Designing a nanobody against a Burkholderiaceae RRM domain

An arginine sits in a loop near the end of our target, an RRM domain-containing protein from Burkholderiaceae, and our starting nanobody gathers several side chains around it. Next door lies a surface of strands rich in aromatic residues. The structures here are models, so every effect on binding is a prediction, not a measurement.

The target: MKVLVRGLRPGVDAATLRKALKPYAEVRAVELVREGDPNRPWAWVDIAAGALAVWKLVHRLDGRYIAGCHLRWYVPAYRGRTTAPAAA

The starting nanobody: QVQLVESGGGLVQPGGSLRLSCVDSRSISSGYIYNWYRQAPGKERELVAALLTARGTEYADSVKGRFTISRDNAKNTVYLQMRDLKPEDTAVYYCNLFDVEGFKDSPWGQGTQVTVSS

Here is the predicted structure of the unmutated complex.
């Protein structure tokens, strides 16, 4: 499941972010996006987890410091939902 | 206050095609993520397609291979090209943007009705 992570510092690369997230989730891929403001990059993170697990993870991690960055998390698939997705 | 306007819906037979349009009154920006959602009666609103990066896209499994999201920056327009339409595609379709820098979504519009019926 792909999620957006915003708040990266310019010096944080895909490998660094992937390593910092390893204690929290299995990450399949990280795609950095620098084409907007190069001082405010963001990333797409592909998490190897089901919808409920990603929902819980994002709610736990949003606003925390990870890799020296104050990260915000956005999940396009959950836009407009008021309840957690089903476990299965 | 950004207002996105959806259009291009209608009544179509199974197997038919439609192209939905989403017009942004502002210029299209690389700092925006554009999404198409749909809501069928009695169901929750679901993501159909997302334009994630300059070339990155994501689709719901039920529409993969049949739907294509794209944008035309000169017209400030995002499209959802729908092919091989099925009765289960019947829904109100909404477009929305996410401003990554501002970390906020656009308000929901009225949507555009797509009805697939023989």
């Amino acid at each position: 499941m792909k999620v957006l992570v915003r708040g990266l510092r310019p010096g944080v690369d895909a490998a660094t972010l992937r390593k910092a997230l390893k204690p929290y989730a299995e990450v399949r891929a990280v795609e950095l996006v620098r084409e907007g403001d190069p001082n405010r990059p963001w990333a797409w993170v592909d998490i190897a987890a089901g919808a409920l697990a990603v929902w819980k993870l994002v709610h736990r991690l949003d606003g925390r410091y990870i890799a020296g960055c104050h990260l915000r998390w956005y999940v396009p698939a959950y836009r407009g939902r008021t309840t957690a997705p089903a476990a299965a | 206050q950004v207002q996105l306007v959806e259009s291009g819906g209608g009544l179509v037979q199974p197997g038919g095609s439609l192209r939905l349009s989403c017009v942004d009154s502002r210029s299209i920006s690389s700092g925006y993520i554009y999404n198409w959602y749909r809501q069928a009666p009695g169901k929750e609103r679901e993501l159909v397609a997302a334009l994630l990066t300059a070339r990155g896209t994501e689709y719901a499994d039920s529409v993969k291979g049949r739907f294509t999201i794209s944008r035309d920056n000169a017209k400030n327009t995002v499209y959802l090209q729908m092919r091989d339409l099925k009765p289960e595609d019947t829904a109100v379709y909404y477009c929305n943007l996410f401003d990554v820098e501002g970390f906020k979504d656009s308000p929901w519009g009225q949507g555009t009705q797509v009805t697939v019926s023989s």

Numbering runs sequentially along each chain, not by an antibody scheme. Mutations are always in the binder, and the residues they contact are the target's. Each variant is compared with the best so far, the working design.

1. We begin with Asn96→Asp in CDR3, where the asparagine only grazes target Tyr74 and Arg79. Predicted affinity is much higher, and this becomes the working design. Aspartate forms a salt bridge with Arg79, and binder Asn35 gains a hydrogen bond to Tyr74. Adding charge without bulk probably explains the gain.

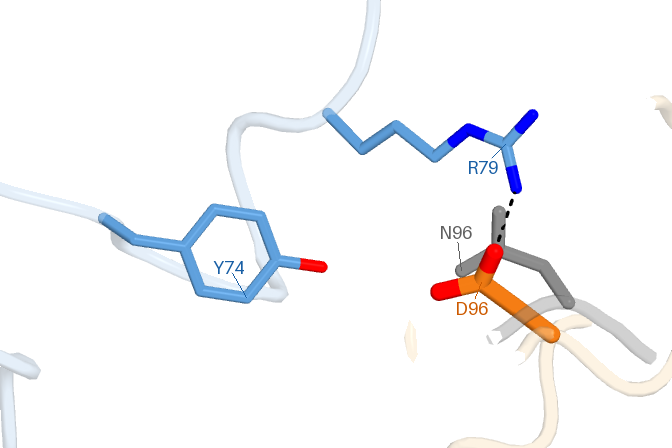
Asn96→Asp beside target Tyr74 and Arg79, with the old side chain gray, the new one orange and target residues blue. Each close-up shows one of several predicted models, with close polar atoms joined by dashes; the text counts only contacts that most of the models share.

2. Phe103→Trp enlarges a CDR3 ring lying against target Arg6, Arg72, Trp73 and Tyr74. The calculation disfavors it. Tryptophan also reaches Leu4, but binder Ser30 loses Glu35, suggesting that the larger ring displaces other loops.

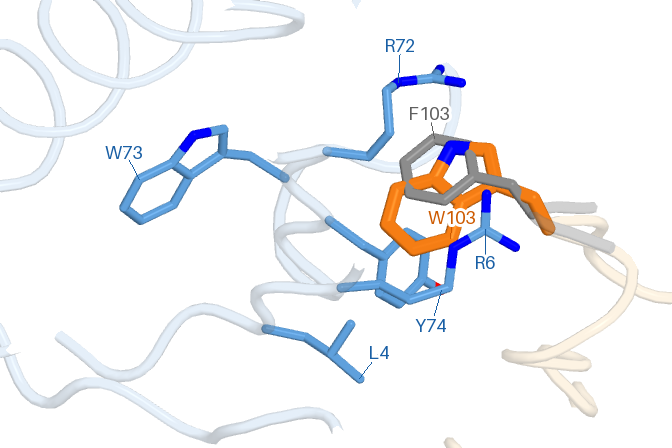
Phe103→Trp with target Leu4, Arg6, Arg72, Trp73 and Tyr74.

3. Phe98→Tyr adds a hydroxyl to the CDR3 ring resting on target Tyr74. This is predicted to weaken binding greatly. Tyrosine reaches Leu4 and hydrogen-bonds to Arg6, while the backbone of binder Glu101 loses its bond to that arginine. The hydroxyl may disrupt the loop's fit.

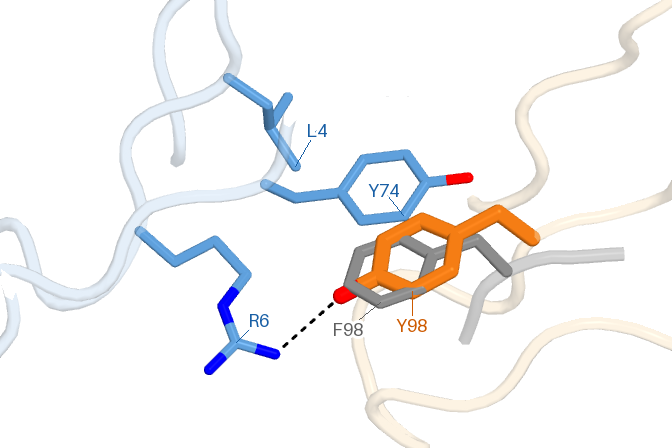
Phe98→Tyr with target Leu4, Arg6 and Tyr74.

4. Asp96→Glu + Phe98→Val + Phe103→Leu + Asp105→Ser alters both rings on target Tyr74 and both acids paired with Arg79. The set is strongly disfavored by the calculation. No reliable bound arrangement emerges, so we cannot assign blame.

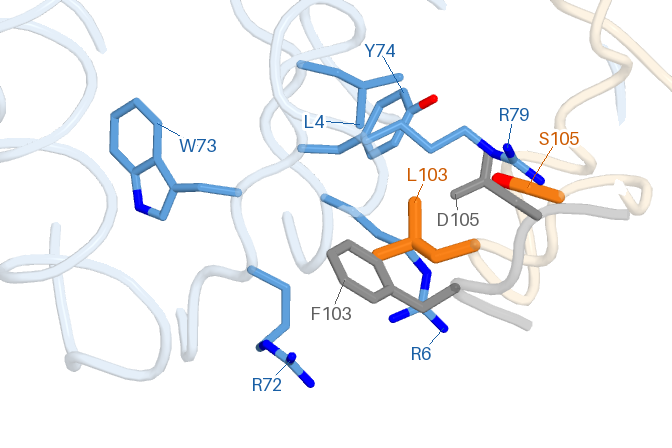
Phe103→Leu and Asp105→Ser with target Leu4, Arg6, Arg72, Trp73, Tyr74 and Arg79.

5. Now take Thr53→Tyr + Val100→Met + Asp105→Leu + Ser106→Glu. Thr53 in CDR2 skims the target, Val100 meets Leu4, Arg6 and Trp42, Asp105 bonds to Tyr74 and Arg79, and the Ser106 backbone holds Arg79. Predicted affinity is far lower. Tyr53 finds no lasting partner, Met100 loses Arg6, and Leu105 keeps only packing, though the backbone bond at 106 survives. The losses may add up.

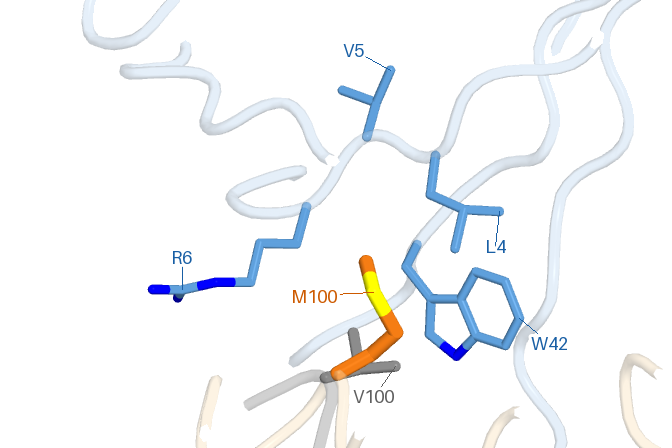
Val100→Met with target Leu4, Val5, Arg6 and Trp42.

6. Glu101→Thr replaces a CDR3 residue with a salt bridge to target Arg40 and a backbone bond to Arg6. It is predicted to weaken binding. Threonine merely brushes Arg6, probably too short to supply replacement contacts.

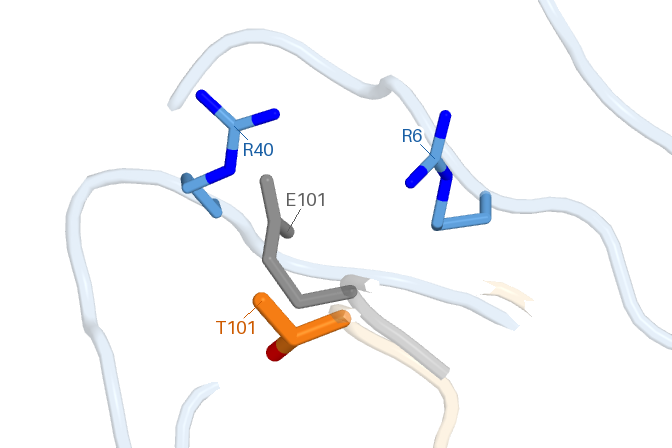
Glu101→Thr with target Arg6 and Arg40.

7. Next comes Phe98→Leu + Glu101→Tyr + Gly102→Asp + Asp105→Leu. Phe98 rests on target Tyr74, Glu101 and Asp105 pair with Arg40 and Arg79, and Gly102 has no regular partner. The calculation favors the set, and we carry it forward. Tyr101 lies against Asp37, Arg40 and Trp42 and hydrogen-bonds to the backbone of Glu35 and Asp37. Both leucines touch Tyr74, Asp102 stays free, and binder Glu58 gains a salt bridge to Lys2. Tyrosine's reach may offset the lost charge pairs, but no mutation is isolated.

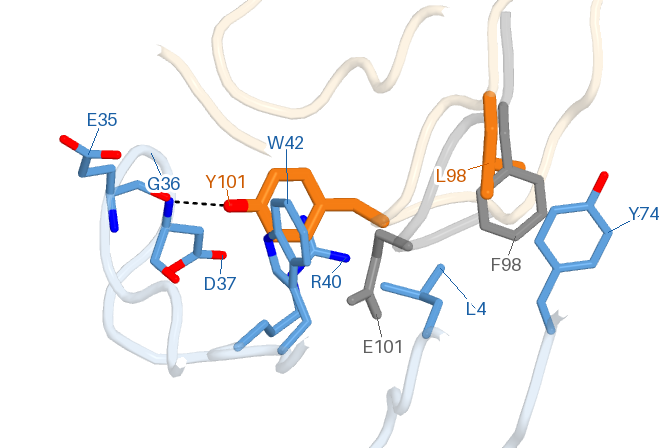
Glu101→Tyr and Phe98→Leu with target Leu4, Glu35, Gly36, Asp37, Arg40, Trp42 and Tyr74.

8. Glu58→Lys + Asp96→Asn + Val100→Ala + Tyr101→Arg changes the partners of target Lys2, Arg79, Trp42 and the Asp37 loop, respectively. Predicted affinity drops sharply. The model cannot place the binder with confidence; removing acids and adding positive charge near basic target residues is a plausible cause.

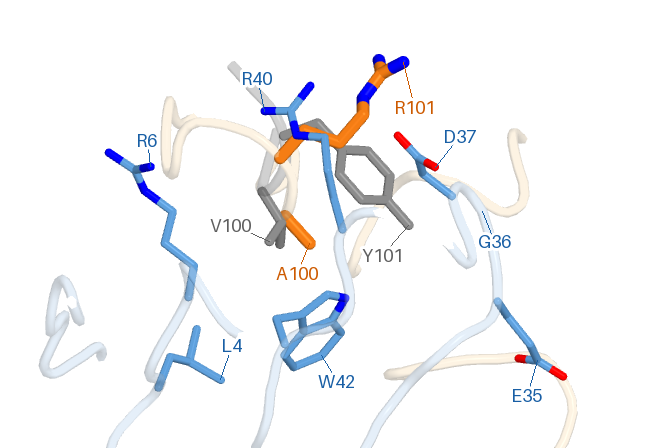
Tyr101→Arg and Val100→Ala with target Leu4, Arg6, Glu35, Gly36, Asp37, Arg40 and Trp42.

9. In Asp96→Gly + Leu98→Phe + Tyr101→Gly + Ser106→Tyr, the outgoing residues hold target Arg79 (positions 96 and 106), Tyr74 and the Asp37 loop. The calculation strongly disfavors this variant. Phe98 adds Leu4 and Tyr106 keeps the backbone bond, but the glycines give up the salt bridge and loop contacts, likely the main cost.

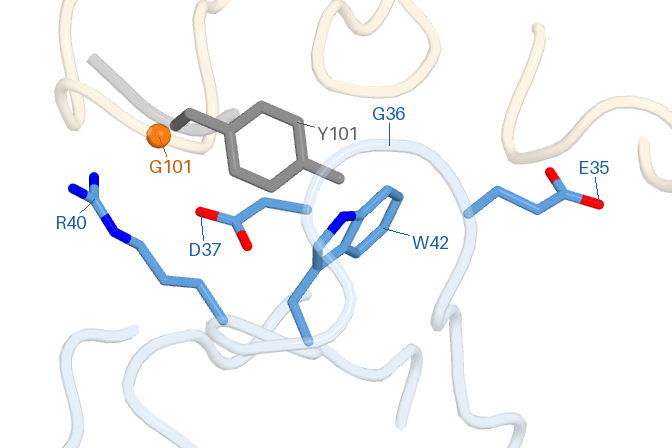
Tyr101→Gly with target Glu35, Gly36, Asp37, Arg40 and Trp42.

10. Glu58→Trp replaces the CDR2 salt bridge to target Lys2. Predicted affinity is essentially unchanged, so the working design stays. Tryptophan leans on Lys2 and Trp44, while binder Leu52 loses its backbone bond to Trp44. Gains and losses seem to cancel.

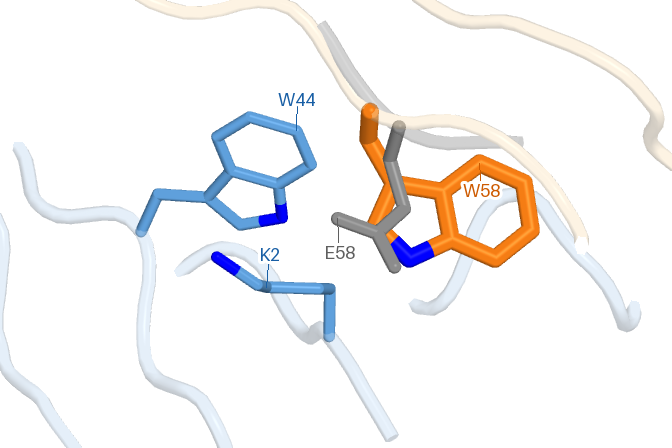
Glu58→Trp with target Lys2 and Trp44.

11. Thr53→Trp puts a large ring where threonine lightly contacts target Glu31, Val33, Trp42 and Trp44. Binding is predicted to weaken. The ring meets Val33, Glu35 and Trp42, but neighboring binder Leu52 loses Lys2 and its bond to Trp44, perhaps pushed aside.

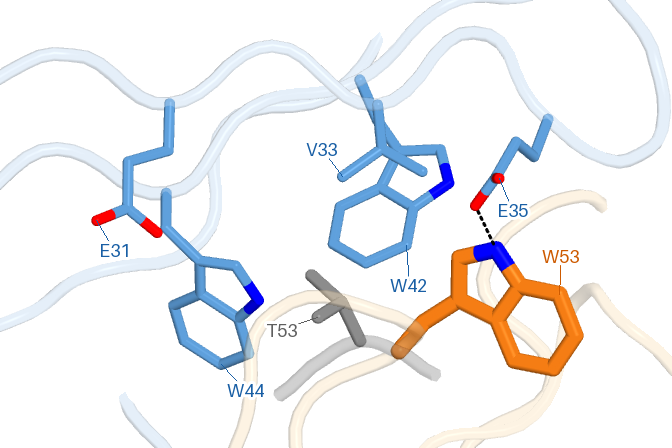
Thr53→Trp with target Glu31, Val33, Glu35, Trp42 and Trp44.

12. Leu105→Tyr changes a side chain nestled against target Tyr74 and Arg79. Predicted affinity is lower. Tyrosine keeps both and hydrogen-bonds to Tyr74, yet binder Ile33 and Leu52 lose interactions with Trp44. The extra bulk may shift the whole nanobody.

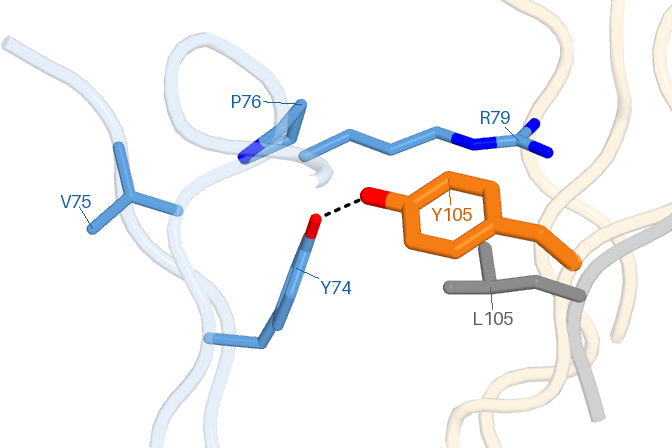
Leu105→Tyr with target Tyr74, Val75, Pro76 and Arg79.

13. Gly56→Asp adds a side chain at a CDR2 position with no consistent target contact. This is predicted to strengthen binding, and we keep it. Aspartate forms a salt bridge with Lys2, apparently outweighing the like charge of nearby target Glu31.

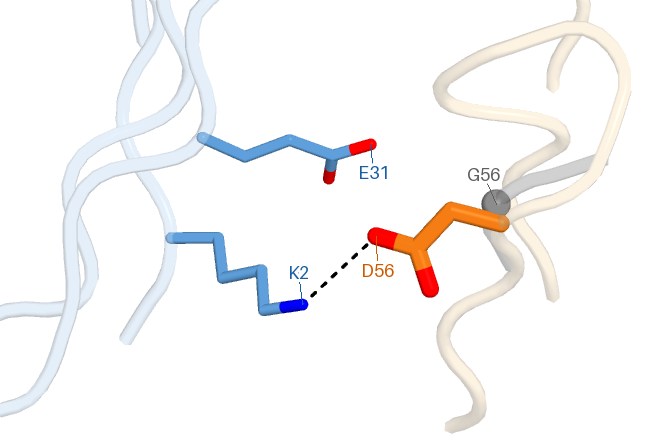
Gly56→Asp with target Lys2 and Glu31.

14. Consider Ile33→Pro + Leu52→Pro + Tyr101→Gly + Pro107→Arg. Ile33 in CDR1 covers target Leu4, Trp42 and Trp44, Leu52 meets Lys2 and bonds to Trp44, Tyr101 holds the Asp37 loop, and Pro107 grazes Arg79. Predicted affinity falls steeply. Pro33 loses Trp44, Pro52 loses the backbone bond, Gly101 makes only a backbone bond to Arg40, and Arg107 adds little. Proline's missing amide hydrogen and the lost ring plausibly both matter.

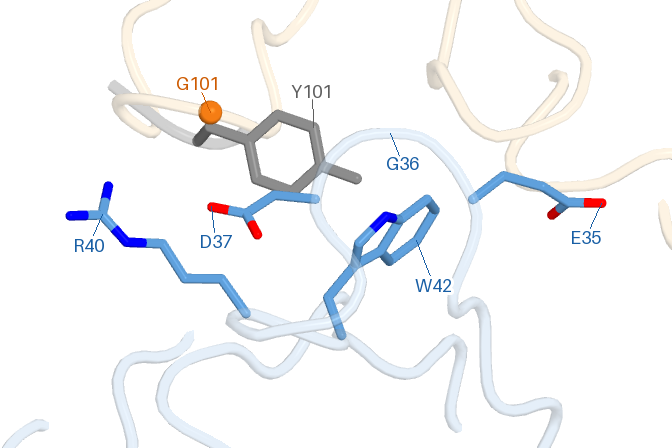
Tyr101→Gly with target Glu35, Gly36, Asp37, Arg40 and Trp42.

15. Ser30→Gln + Ile33→Val + Asp56→Gly + Leu98→Val spans the CDRs. Ser30 skims target Glu35, Gly36 and Trp42, Ile33 covers Leu4, Trp42 and Trp44, Asp56 pairs with Lys2, and Leu98 touches Tyr74. The variant is favored by the calculation and becomes the working design. Gln30 settles against Glu35 and Gly36, Val33 keeps Leu4 and Trp42, and Val98 keeps Tyr74. The salt bridges to Lys2 vanish, as does the backbone bond from binder Leu52, but binder Asn35 gains Pro76. Smaller side chains may allow closer seating, though the credit cannot be divided.

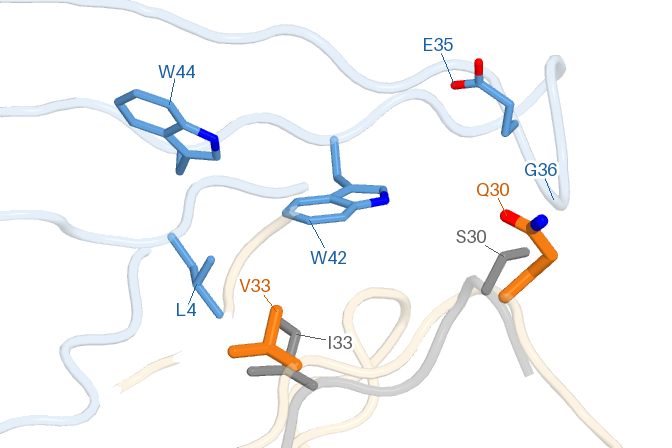
Ile33→Val and Ser30→Gln with target Leu4, Glu35, Gly36, Trp42 and Trp44.

16. With Gln30→Gly + Gly56→Asn + Val98→Phe + Asp102→Arg, we replace the contacts of Gln30 with target Glu35 and Gly36 and of Val98 with Tyr74, plus two residues that hardly engage. The calculation disfavors the combination. Asn56 bonds to Glu31 and Phe98 reaches Leu4, but Gly30 withdraws, Arg102 finds no partner, and binder Val33 and Leu52 lose Leu4. The ring may crowd them out.

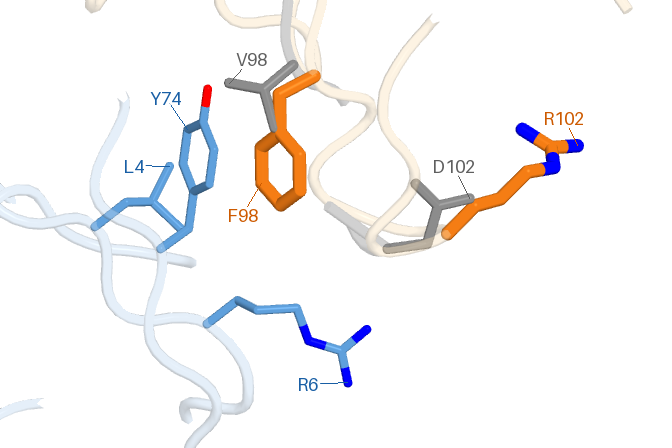
Val98→Phe and Asp102→Arg with target Leu4, Arg6 and Tyr74.

17. Asp96→Tyr replaces the acid paired with target Arg79. Predicted affinity is much lower. Tyrosine still touches and hydrogen-bonds to Arg79, but binder Asn35 loses Pro76. A bulky neutral group appears a poor substitute for a compact charge.

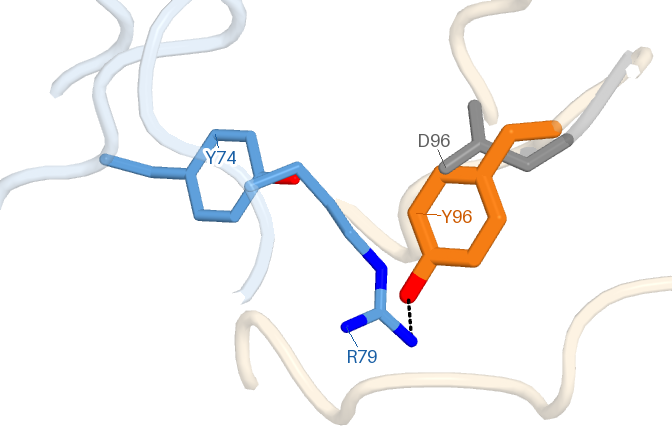
Asp96→Tyr with target Tyr74 and Arg79.

The best design overall is variant 15, with much higher predicted affinity than the start and a confidently modeled interface. It carries Ser30→Gln + Ile33→Val + Asn96→Asp + Phe98→Val + Glu101→Tyr + Gly102→Asp + Asp105→Leu.

Its sequence: QVQLVESGGGLVQPGGSLRLSCVDSRSISQGYVYNWYRQAPGKERELVAALLTARGTEYADSVKGRFTISRDNAKNTVYLQMRDLKPEDTAVYYCDLVDVYDFKLSPWGQGTQVTVSS

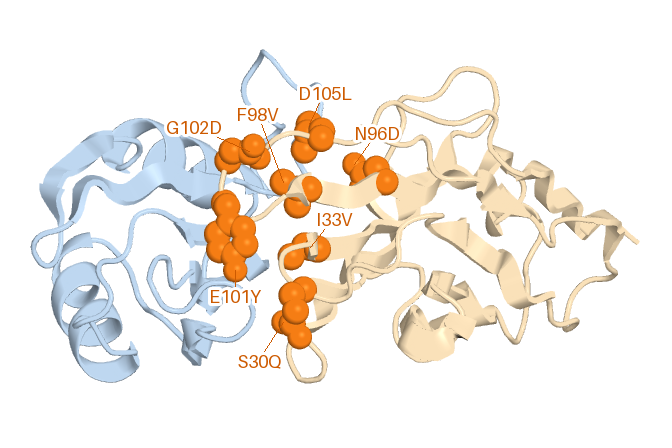
The final complex, target pale blue and binder pale orange, with side chains that differ from the start as orange spheres.

So what does this target want? Most clearly, the predictions favor aspartate at binder position 96, facing target Arg79. Binder Tyr37, Leu105, Trp108 and the Ser106 backbone surround that arginine, while framework Glu44 pairs with target Arg81.

On the strands, they favor moderate hydrophobic side chains: binder Phe103 across target Arg6 and Arg72 to Tyr74, Val98 and Leu105 on Tyr74, and Val33, Leu52 and Val100 over Leu4, Trp42 and Trp44. For the target loop from Glu35 to Arg40, the favored design uses Tyr101 and Gln30, although these, like the aliphatic replacements, arrive only in combinations. An acid near target Lys2 can help but is dispensable.

The predictions argue against tryptophan at 53 or 103, tyrosine at 96, 98 or 105, and threonine at 101. Variants with glycine at 101, prolines at 33 and 52, or added positive charge also fare poorly, though always alongside other mutations. Here, a new contact often comes at the expense of the fit elsewhere.